# An antibody Fv against ribosomal protein L29

The starting design was an antibody Fv seated against the helices of its target, 50S ribosomal protein L29, and the loop near the target's N-terminus. All structures and binding effects described here were predicted by computation, not measured in a laboratory.

Target sequence: MSDLEDYKIMYRKQEAEFLAERKKLIAQKQLIGKVFTTEAIHKRQHIEKRIAELERKIIEIRTMLGENYKNN

Starting design: VH: EVQLVESGGGLVKPGGSLRLSCAASGFTFSSGFLNWVRQAPGKGLEWVGRILPELLGSPTDYAAPVKGRFTISRDDSKNTLYLQMNSLKSEDTAVYYCTTFALQPPTGTWIIYWGQGTLVTVSS VL: QSVLTQPPSVSGAPGQRVTISCTGSSSNNGGFSGVYWYQQLPGTAPKLIIYGNNKRASGVPDRFSASKSGPSASLAITGLQAEDEADYYCQSSDRSLGFATVFGTGTKVTVL

Backbone model:
């Protein structure tokens, strides 16, 4: 690592990847929707856990960069 | 006050192994983009490799001359960076520095620090 | 791996100006990131003097300055003093290669 701005580029890239994964997971959760099988319930719970983890990581990235996180 | 202290250097025969440590304090180690840089006697600075923060997946990258022989790791609970050196060659003889680009609390300023270095001598 | 080429040595009398070039390969279409400059006094670890192409690190006198134009960067030392005799290295990263760290070949500054 040689440039002070390079860390921002790396964190922005990681943030974009987390946001993209979160978007896909939200769409998957919506497709599962109202299905009440045991498999669907477990998959929804796993998706919700991963979404929460991604949101926490996105906030941490924004904190490292001196920005406030927004849930939009 | 920021400190980076390398240790574990010494004399080793070709083909041998050595593990270097870099103990850190005075900054947010978990934010650290951590590097090893070496300098052979009378020569220039040569980047050895790096390990990125866990938040970025802790990926490692290595310079071609050491790839496959050297392994970088970090233990954020101990604020310590490591360099495992295997299959050592005479051309690995150098002072090894740890260096970091990291967040300095409480101000949130990103800073660059270098350790003082530890000498590794690979000789019959 | 990309290379940053520096002259092996430059020299000047006390009070004069010296410059040190740092030039990357013309094939680096991903571009240089920001350029850092280090001073290394004999027997010591390198010391950061310039970051972000042209910004002086804390405590560095304003007779040190730097610039970057395309693939080329330059460090200038004006009012050359005996304590400036050292090795100087540029550093950057190649954005096209995942920000792989690249050091310059080094320049010895001699004060006559």
């Amino acid at each position: 690592m040689s440039d002070l701005e390079d860390y921002k580029i790396m964190y922005r890239k990681q943030e974009a990847e987390f946001l993209a994964e979160r978007k896909k997971l939200i769409a998957q959760k919506q497709l599962i929707g109202k299905v009440f099988t045991t498999e669907a319930i477990h998959k929804r719970q796993h998706i919700e856990k991963r979404i929460a983890e991604l949101e926490r990581k996105i906030i941490e990235i924004r904190t490292m960069l001196g920005e406030n996180y927004k849930n939009n | 006050e920021v400190q980076l202290v390398e240790s574990g250097g010494g004399l080793v025969k070709p083909g041998g192994s050595l593990r270097l440590s870099c103990a850190a304090s005075g900054f947010t180690f978990s934010s650290g983009f951590l590097n090893w840089v070496r300098q052979a006697p009378g020569k220039g600075l040569e980047w050895v490799g790096r390990i990125l923060p866990e938040l970025l997946g802790s990926p490692t990258d290595y310079a071609a001359p050491v790839k496959g022989r050297f392994t970088i790791s970090r233990d954020d609970s101990k604020n310590t960076l490591y360099l495992q050196m295997n299959s050592l060659k005479s051309e690995d003889t150098a002072v090894y520095y740890c260096t970091t680009f990291a967040l300095q609390p409480p101000t949130g300023t990103w800073i660059i620090y270098w350790g003082q270095g530890t000498l590794v001598t690979v000789s019959s | 791996q990309s290379v940053l080429t520096q002259p092996p040595s430059v020299s000047g009398a006390p009070g004069q100006r010296v410059t040190i070039s740092c030039t990357g390969s013309s094939s680096n279409n991903g571009g240089f990131s920001g350029v850092y400059w280090y001073q290394q006094l004999p027997g010591t670890a390198p010391k950061l003097i310039i970051y972000g192409n042209n910004k002086r690190a804390s405590g560095v006198p304003d007779r040190f300055s730097a610039s970057k134009s395309g693939p080329s960067a330059s460090l200038a030392i004006t009012g050359l003093q005996a304590e400036d005799e050292a090795d100087y290295y540029c550093q950057s990263s190649d954005r096209s290669l995942g920000f792989a760290t690249v050091f310059g070949t080094g320049t010895k500054v001699t004060v006559l």

Residues are numbered sequentially along each chain, not by an antibody convention.

The heavy chain covered a largely nonpolar surface. Heavy-chain Phe33, Phe101 and Trp110 gathered around target Tyr7, while heavy-chain Ser31 and Trp110 met target Met64. Heavy-chain Leu55 lay against target Lys57, Glu60 and Ile61, and its neighbor Leu56 against target Met10, Tyr11 and Gln14.

The light chain faced an acidic patch. Target Asp6 received hydrogen bonds from light-chain Ser33 and Ser93 and formed a salt bridge with light-chain Arg95. Light-chain Tyr36 hydrogen-bonded to the backbone of target Asp3, and light-chain Phe99 rested on target Asp6, Ile9 and Met10. This design was the initial baseline, meaning the best design so far, on which edits were made and against which they were judged.

## The central helix and its acidic edge

The design containing heavy-chain F33Q+L56Y and light-chain S33H+Y36Q was predicted to bind far more loosely than the baseline. It removed aromatic rings from beside target Tyr7 and Asp3 and enlarged the side chains facing target Gln14 and Asp6. No reliable placement emerged, so lost packing and crowding remained only possible explanations.

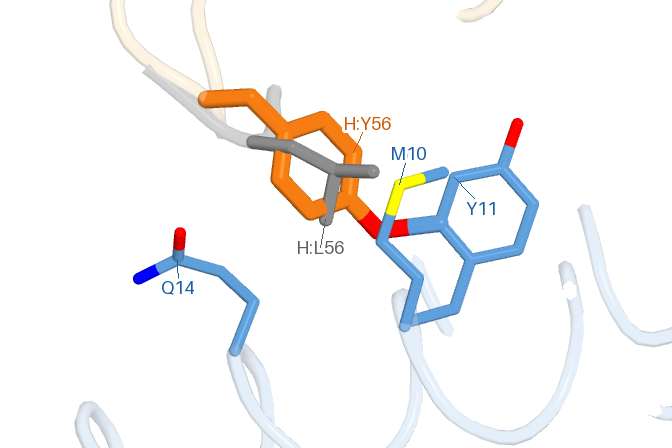
Heavy-chain L56Y is shown with target Met10, Tyr11 and Gln14, with the old side chain gray, the new one orange and the target's residues blue. Only one of the repeated predictions is pictured each time, with dashes for its possible hydrogen bonds; only those that persist from model to model count as bonds in the text.

With heavy-chain N35W+L52Q+F101V+W110F present, the modelled hold on the target stayed about the same. The pose shifted, with heavy-chain Trp35 reaching target Tyr7 and heavy-chain Val101 giving up target Leu4. Heavy-chain Phe110 lacked the tryptophan's hydrogen bond to the target Met64 backbone but added contacts with target Leu4, Lys8 and Leu65. Gains and losses may have cancelled, and the edits were not kept.

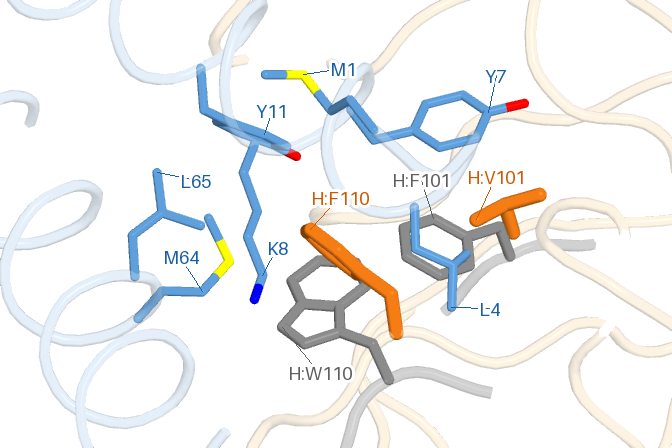
Heavy-chain W110F+F101V is shown with target Leu4, Tyr7, Lys8, Tyr11, Met64 and Leu65.

Heavy-chain P53Y, applied alone, yielded a far looser predicted binder. The proline had only grazed target Tyr11, yet the variant could not be placed with confidence. Proline may have shaped the loop carrying heavy-chain Leu55 and Leu56, or the site may have lacked room for a larger residue.

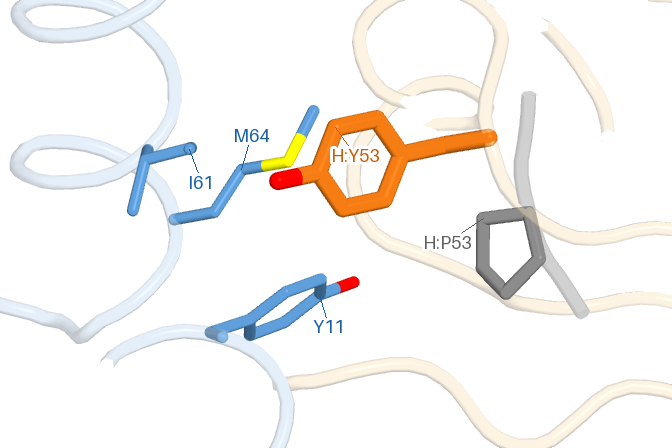
Heavy-chain P53Y is shown with target Tyr11, Ile61 and Met64.

Heavy-chain N35D+L56A with light-chain G34S+R95H was evaluated, and the prediction was strongly unfavorable. Alanine removed most of the side chain lying on target Met10, Tyr11 and Gln14, while histidine, shorter than arginine and usually neutral, was unlikely to preserve the salt bridge to target Asp6. Without a dependable pose, neither explanation could be checked.

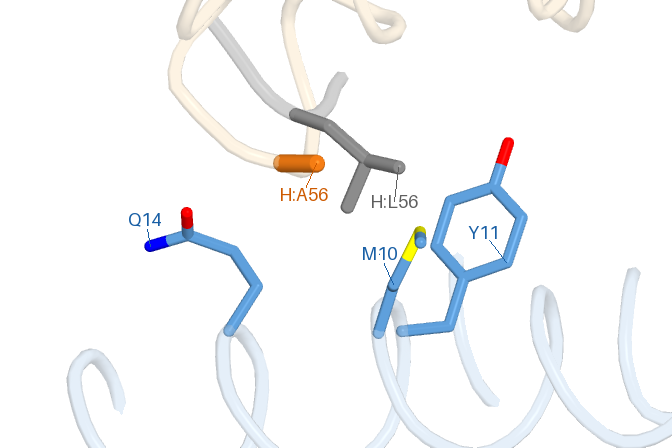
Heavy-chain L56A is shown with target Met10, Tyr11 and Gln14.

The sequence containing heavy-chain P53L+L55Y and light-chain S33N+F99Y was computed to bind much more loosely. The edits altered partners of target Ile61 and Asp6, and no convincing complex resulted. Replacing the proline had already been costly alone, which made it a suspect here too.

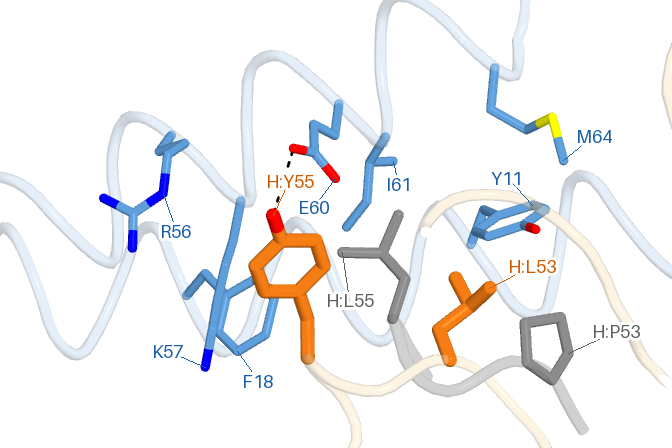
Heavy-chain L55Y+P53L is shown with target Tyr11, Phe18, Lys57, Glu60 and Ile61.

## The rim and the tip of CDR-H2

With light-chain G98L in place, the predicted hold was essentially unchanged. Neither glycine nor leucine at this CDR-L3 position made lasting contact with the target, so the added nonpolar surface apparently had nothing to cover. Elsewhere, heavy-chain Leu103 settled against target Met64 without evident benefit, and the baseline stood.

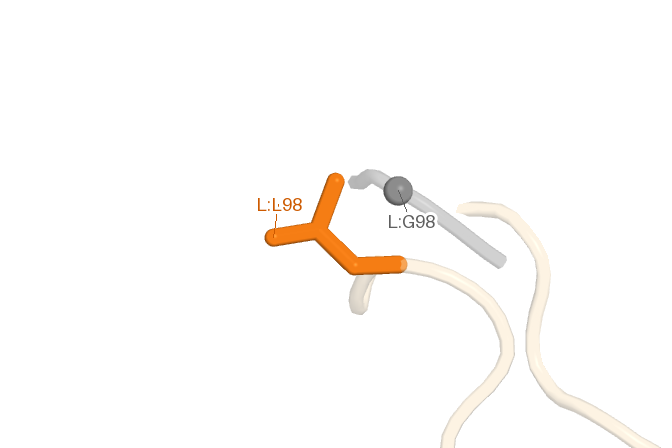
Light-chain G98L is shown, with no target residue near enough to draw.

Applying heavy-chain L56I yielded a looser binder in the prediction. Isoleucine touched target Met10, Tyr11 and Gln14 just as leucine had, so the contacts did not explain the loss. Its branch lies closer to the backbone and may have suited the loop less well.

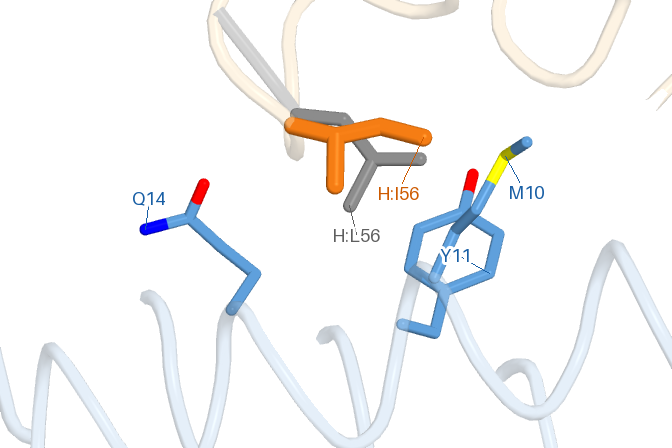
Heavy-chain L56I is shown with target Met10, Tyr11 and Gln14.

Heavy-chain L103R was assessed, and its predicted effect on binding was favorable. Leucine at this CDR-H3 position had only brushed target Met64, whereas arginine lay against it. Arginine's long, flexible stem can meet a methionine while leaving its charge in water, which may account for the gain. The edit was carried forward into a new baseline.

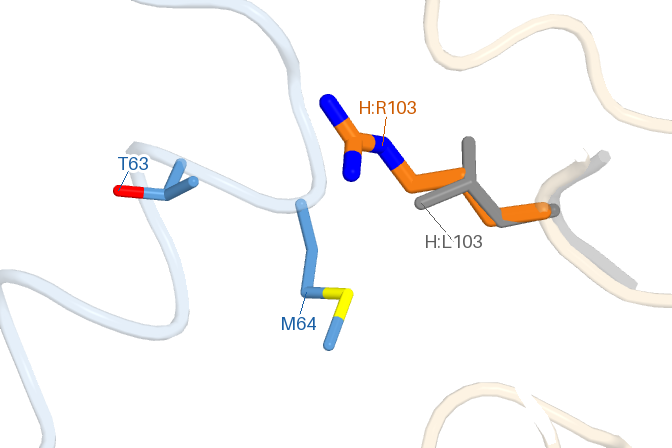
Heavy-chain L103R is shown with target Thr63 and Met64.

## CDR-H2 across the target's helices

The design containing heavy-chain L55Y and light-chain S33G+Y51H+F99V was predicted to bind far more loosely than the new baseline. In that baseline, heavy-chain Leu55 spanned target Tyr11, Lys57, Glu60 and Ile61. The edits enlarged this residue, removed a hydroxyl bonded to target Asp6 and took a ring away from target Met10. The resulting pose was too uncertain to show which mattered.

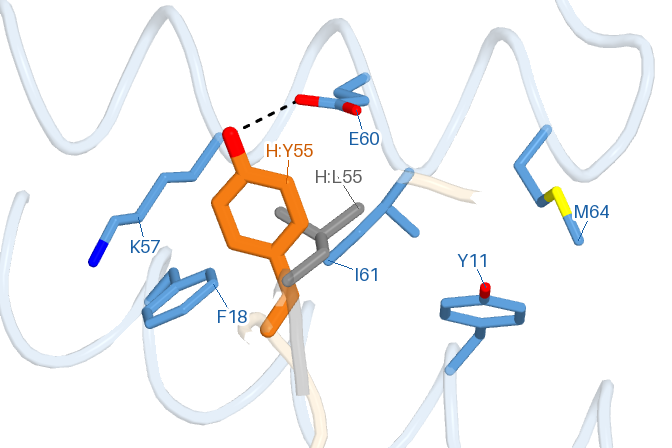
Heavy-chain L55Y is shown with target Tyr11, Phe18, Lys57, Glu60 and Ile61.

Once heavy-chain L55S was present, the computed hold loosened sharply, and the Fv had no well-defined position. Leucine could cover target Tyr11 and Ile61 along with the hydrocarbon portions of target Lys57 and Glu60. Serine was probably too short and polar for that role, despite the charged surroundings.

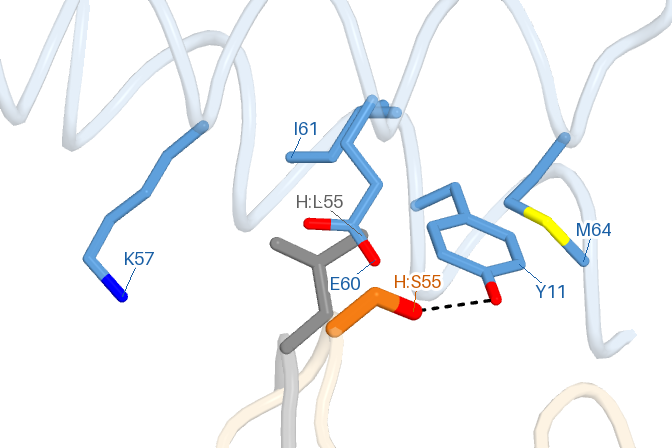
Heavy-chain L55S is shown with target Tyr11, Lys57, Glu60 and Ile61.

Heavy-chain L52Y yielded a binder predicted to be about equivalent to the baseline. Tyrosine turned a glancing contact with target Met10 into a fuller one. Other binder residues already met that methionine, so further coverage perhaps added little, and the edit was not retained.

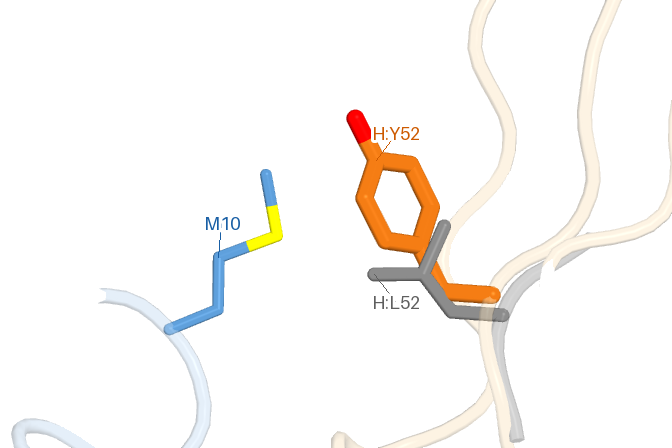
Heavy-chain L52Y is shown with target Met10.

For heavy-chain L56V, the computed verdict was strongly unfavorable. Valine kept target Tyr11 and Gln14 but lost target Met10, and the pose moved. Together with the isoleucine result, this suggested that branching near the backbone was costly and that a shorter reach compounded the cost.

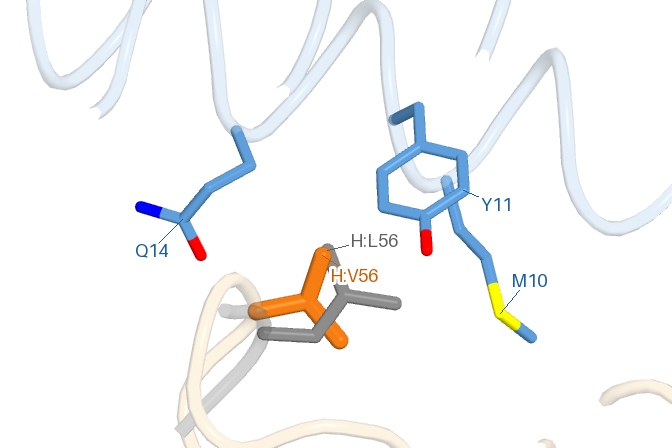
Heavy-chain L56V is shown with target Met10, Tyr11 and Gln14.

The sequence containing heavy-chain L55G was expected to bind far more loosely and gave no trustworthy pose. Glycine left no side chain to span target Tyr11 and Ile61 and may also have made the loop more mobile. Like serine, it pointed to a need for nonpolar bulk here.

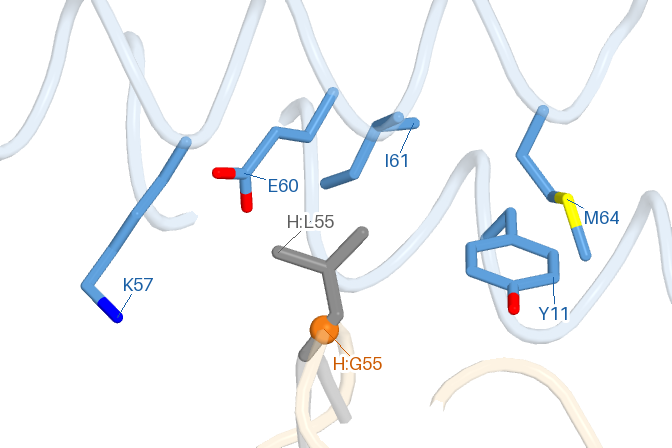
Heavy-chain L55G is shown with target Tyr11, Lys57, Glu60 and Ile61.

With heavy-chain P53L+L55F and light-chain Y36E+N53R present, the predicted hold weakened greatly. Besides altering CDR-H2, the edits replaced hydrogen-bonding partners of target Asp3 and the target Met1 backbone. The new glutamate might have repelled that aspartate, but no secure placement was available to test the idea.

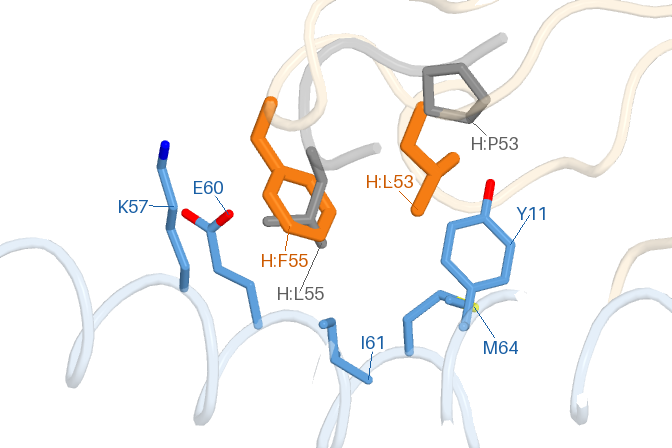
Heavy-chain L55F+P53L is shown with target Tyr11, Lys57, Glu60, Ile61 and Met64.

Heavy-chain L55F+L56A with light-chain G34K+R95N yielded a much looser modelled binder. The leucines flanking target Tyr11 changed together, and asparagine could not supply the positive charge that had paired with target Asp6. The binding geometry was unresolved, and no single edit could be blamed.

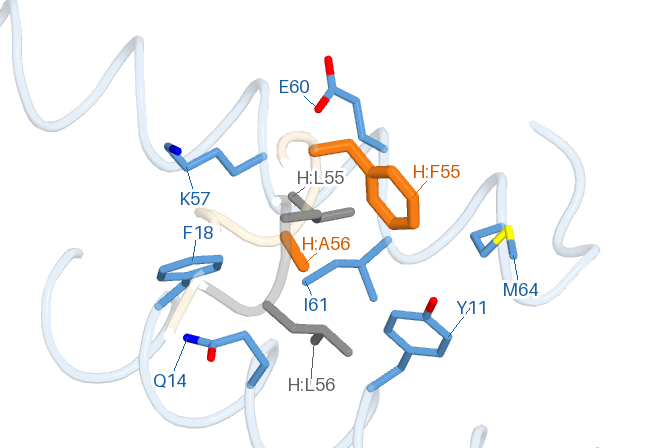
Heavy-chain L55F+L56A is shown with target Tyr11, Gln14, Phe18, Lys57, Glu60 and Ile61.

## CDR-H1 and CDR-H3 around target Met64

Heavy-chain S31D+F33W+L56I+F101W was evaluated, and the prediction was unfavorable. Heavy-chain Asp31 kept target Met64 but brought a like charge near target Glu60. Heavy-chain Trp33 lost target Met10 and Tyr11, heavy-chain Ile56 also lost target Met10, and heavy-chain Trp101 exchanged target Tyr7 for Asp3. A new hydrogen bond from heavy-chain Arg103 to the target Met64 backbone apparently did not compensate.

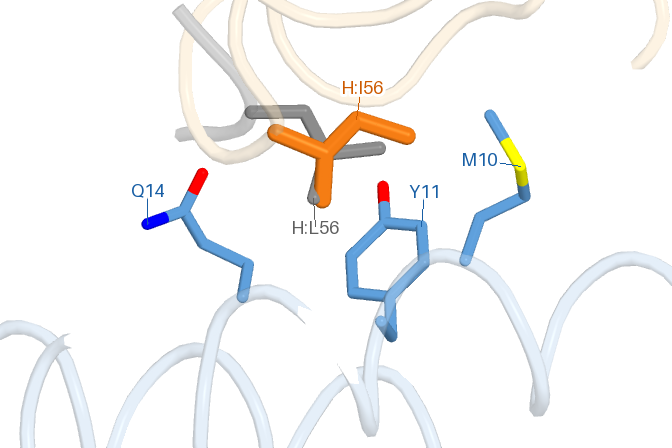
Heavy-chain L56I is shown with target Met10, Tyr11 and Gln14.

The design containing heavy-chain S31N+Q104L+I112T and light-chain G98N was predicted to bind more tightly and became the baseline. Heavy-chain Asn31 met target Met64 as serine had, and the other edited positions made no persistent target contact before or after. New contacts arose elsewhere, between heavy-chain Leu52 and target Met10 and from light-chain Arg95 and Phe99 to target Ile9. This suggested an indirect adjustment of the loops, attributable only to the edits as a group.

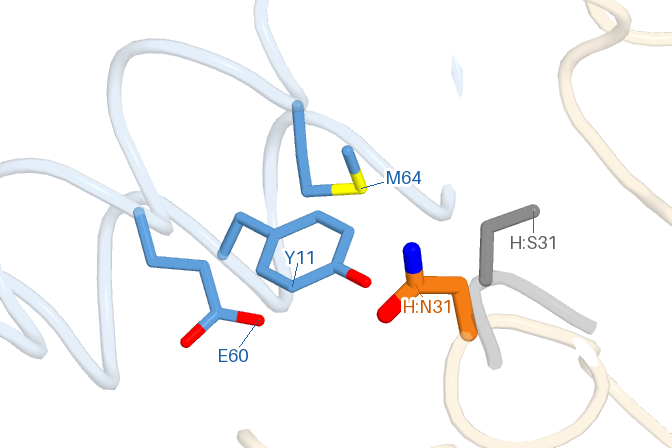
Heavy-chain S31N is shown with target Tyr11, Glu60 and Met64.

## The interface as a whole

The best design overall carried heavy-chain S31N+L103R+Q104L+I112T and light-chain G98N. It was predicted to bind far better than the starting design, with moderate confidence in the modelled interface.

Final design: VH: EVQLVESGGGLVKPGGSLRLSCAASGFTFSNGFLNWVRQAPGKGLEWVGRILPELLGSPTDYAAPVKGRFTISRDDSKNTLYLQMNSLKSEDTAVYYCTTFARLPPTGTWITYWGQGTLVTVSS VL: QSVLTQPPSVSGAPGQRVTISCTGSSSNNGGFSGVYWYQQLPGTAPKLIIYGNNKRASGVPDRFSASKSGPSASLAITGLQAEDEADYYCQSSDRSLNFATVFGTGTKVTVL

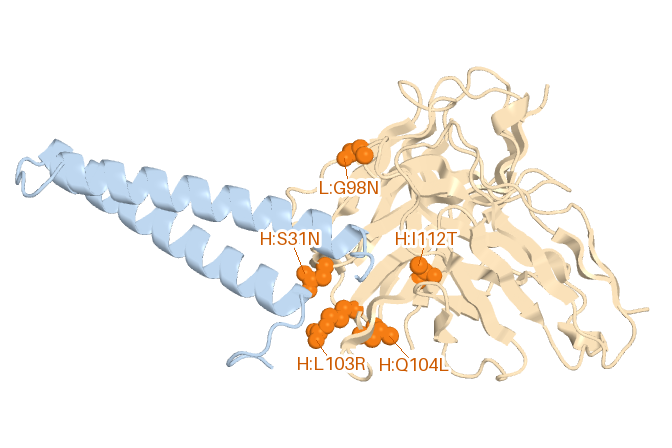
The whole final complex is shown with the target pale blue, the binder pale orange and the side chains that differ from the start as orange spheres.

The predictions favored a nonpolar center, with leucine at heavy-chain 55 spanning target Tyr11 and Ile61, leucine at heavy-chain 56 reaching target Met10, Tyr11 and Gln14, and proline at heavy-chain 53. The best design also kept aromatic rings at heavy-chain 33, 101 and 110 around target Tyr7, although one rearranged cluster fared about as well as its baseline. At the rim, the predictions preferred arginine to leucine at heavy-chain 103, beside target Met64.

At the acidic edge, the favored design offered hydroxyls and positive charge: light-chain Ser33, Ser93 and Arg95 engaged target Asp6, and light-chain Lys68 formed a salt bridge with target Asp3. Light-chain Phe99 covered target Ile9 and Met10 alongside them. None of these residues was edited alone, so their individual worth remained uncertain.

The predictions weighed most clearly against serine or glycine at heavy-chain 55, isoleucine or valine at heavy-chain 56, and tyrosine at heavy-chain 53. Aromatic residues at heavy-chain 55, an acid near target Glu60 and loss of the salt bridge to target Asp6 also accompanied weaker predicted binding, though each was tried only alongside other edits.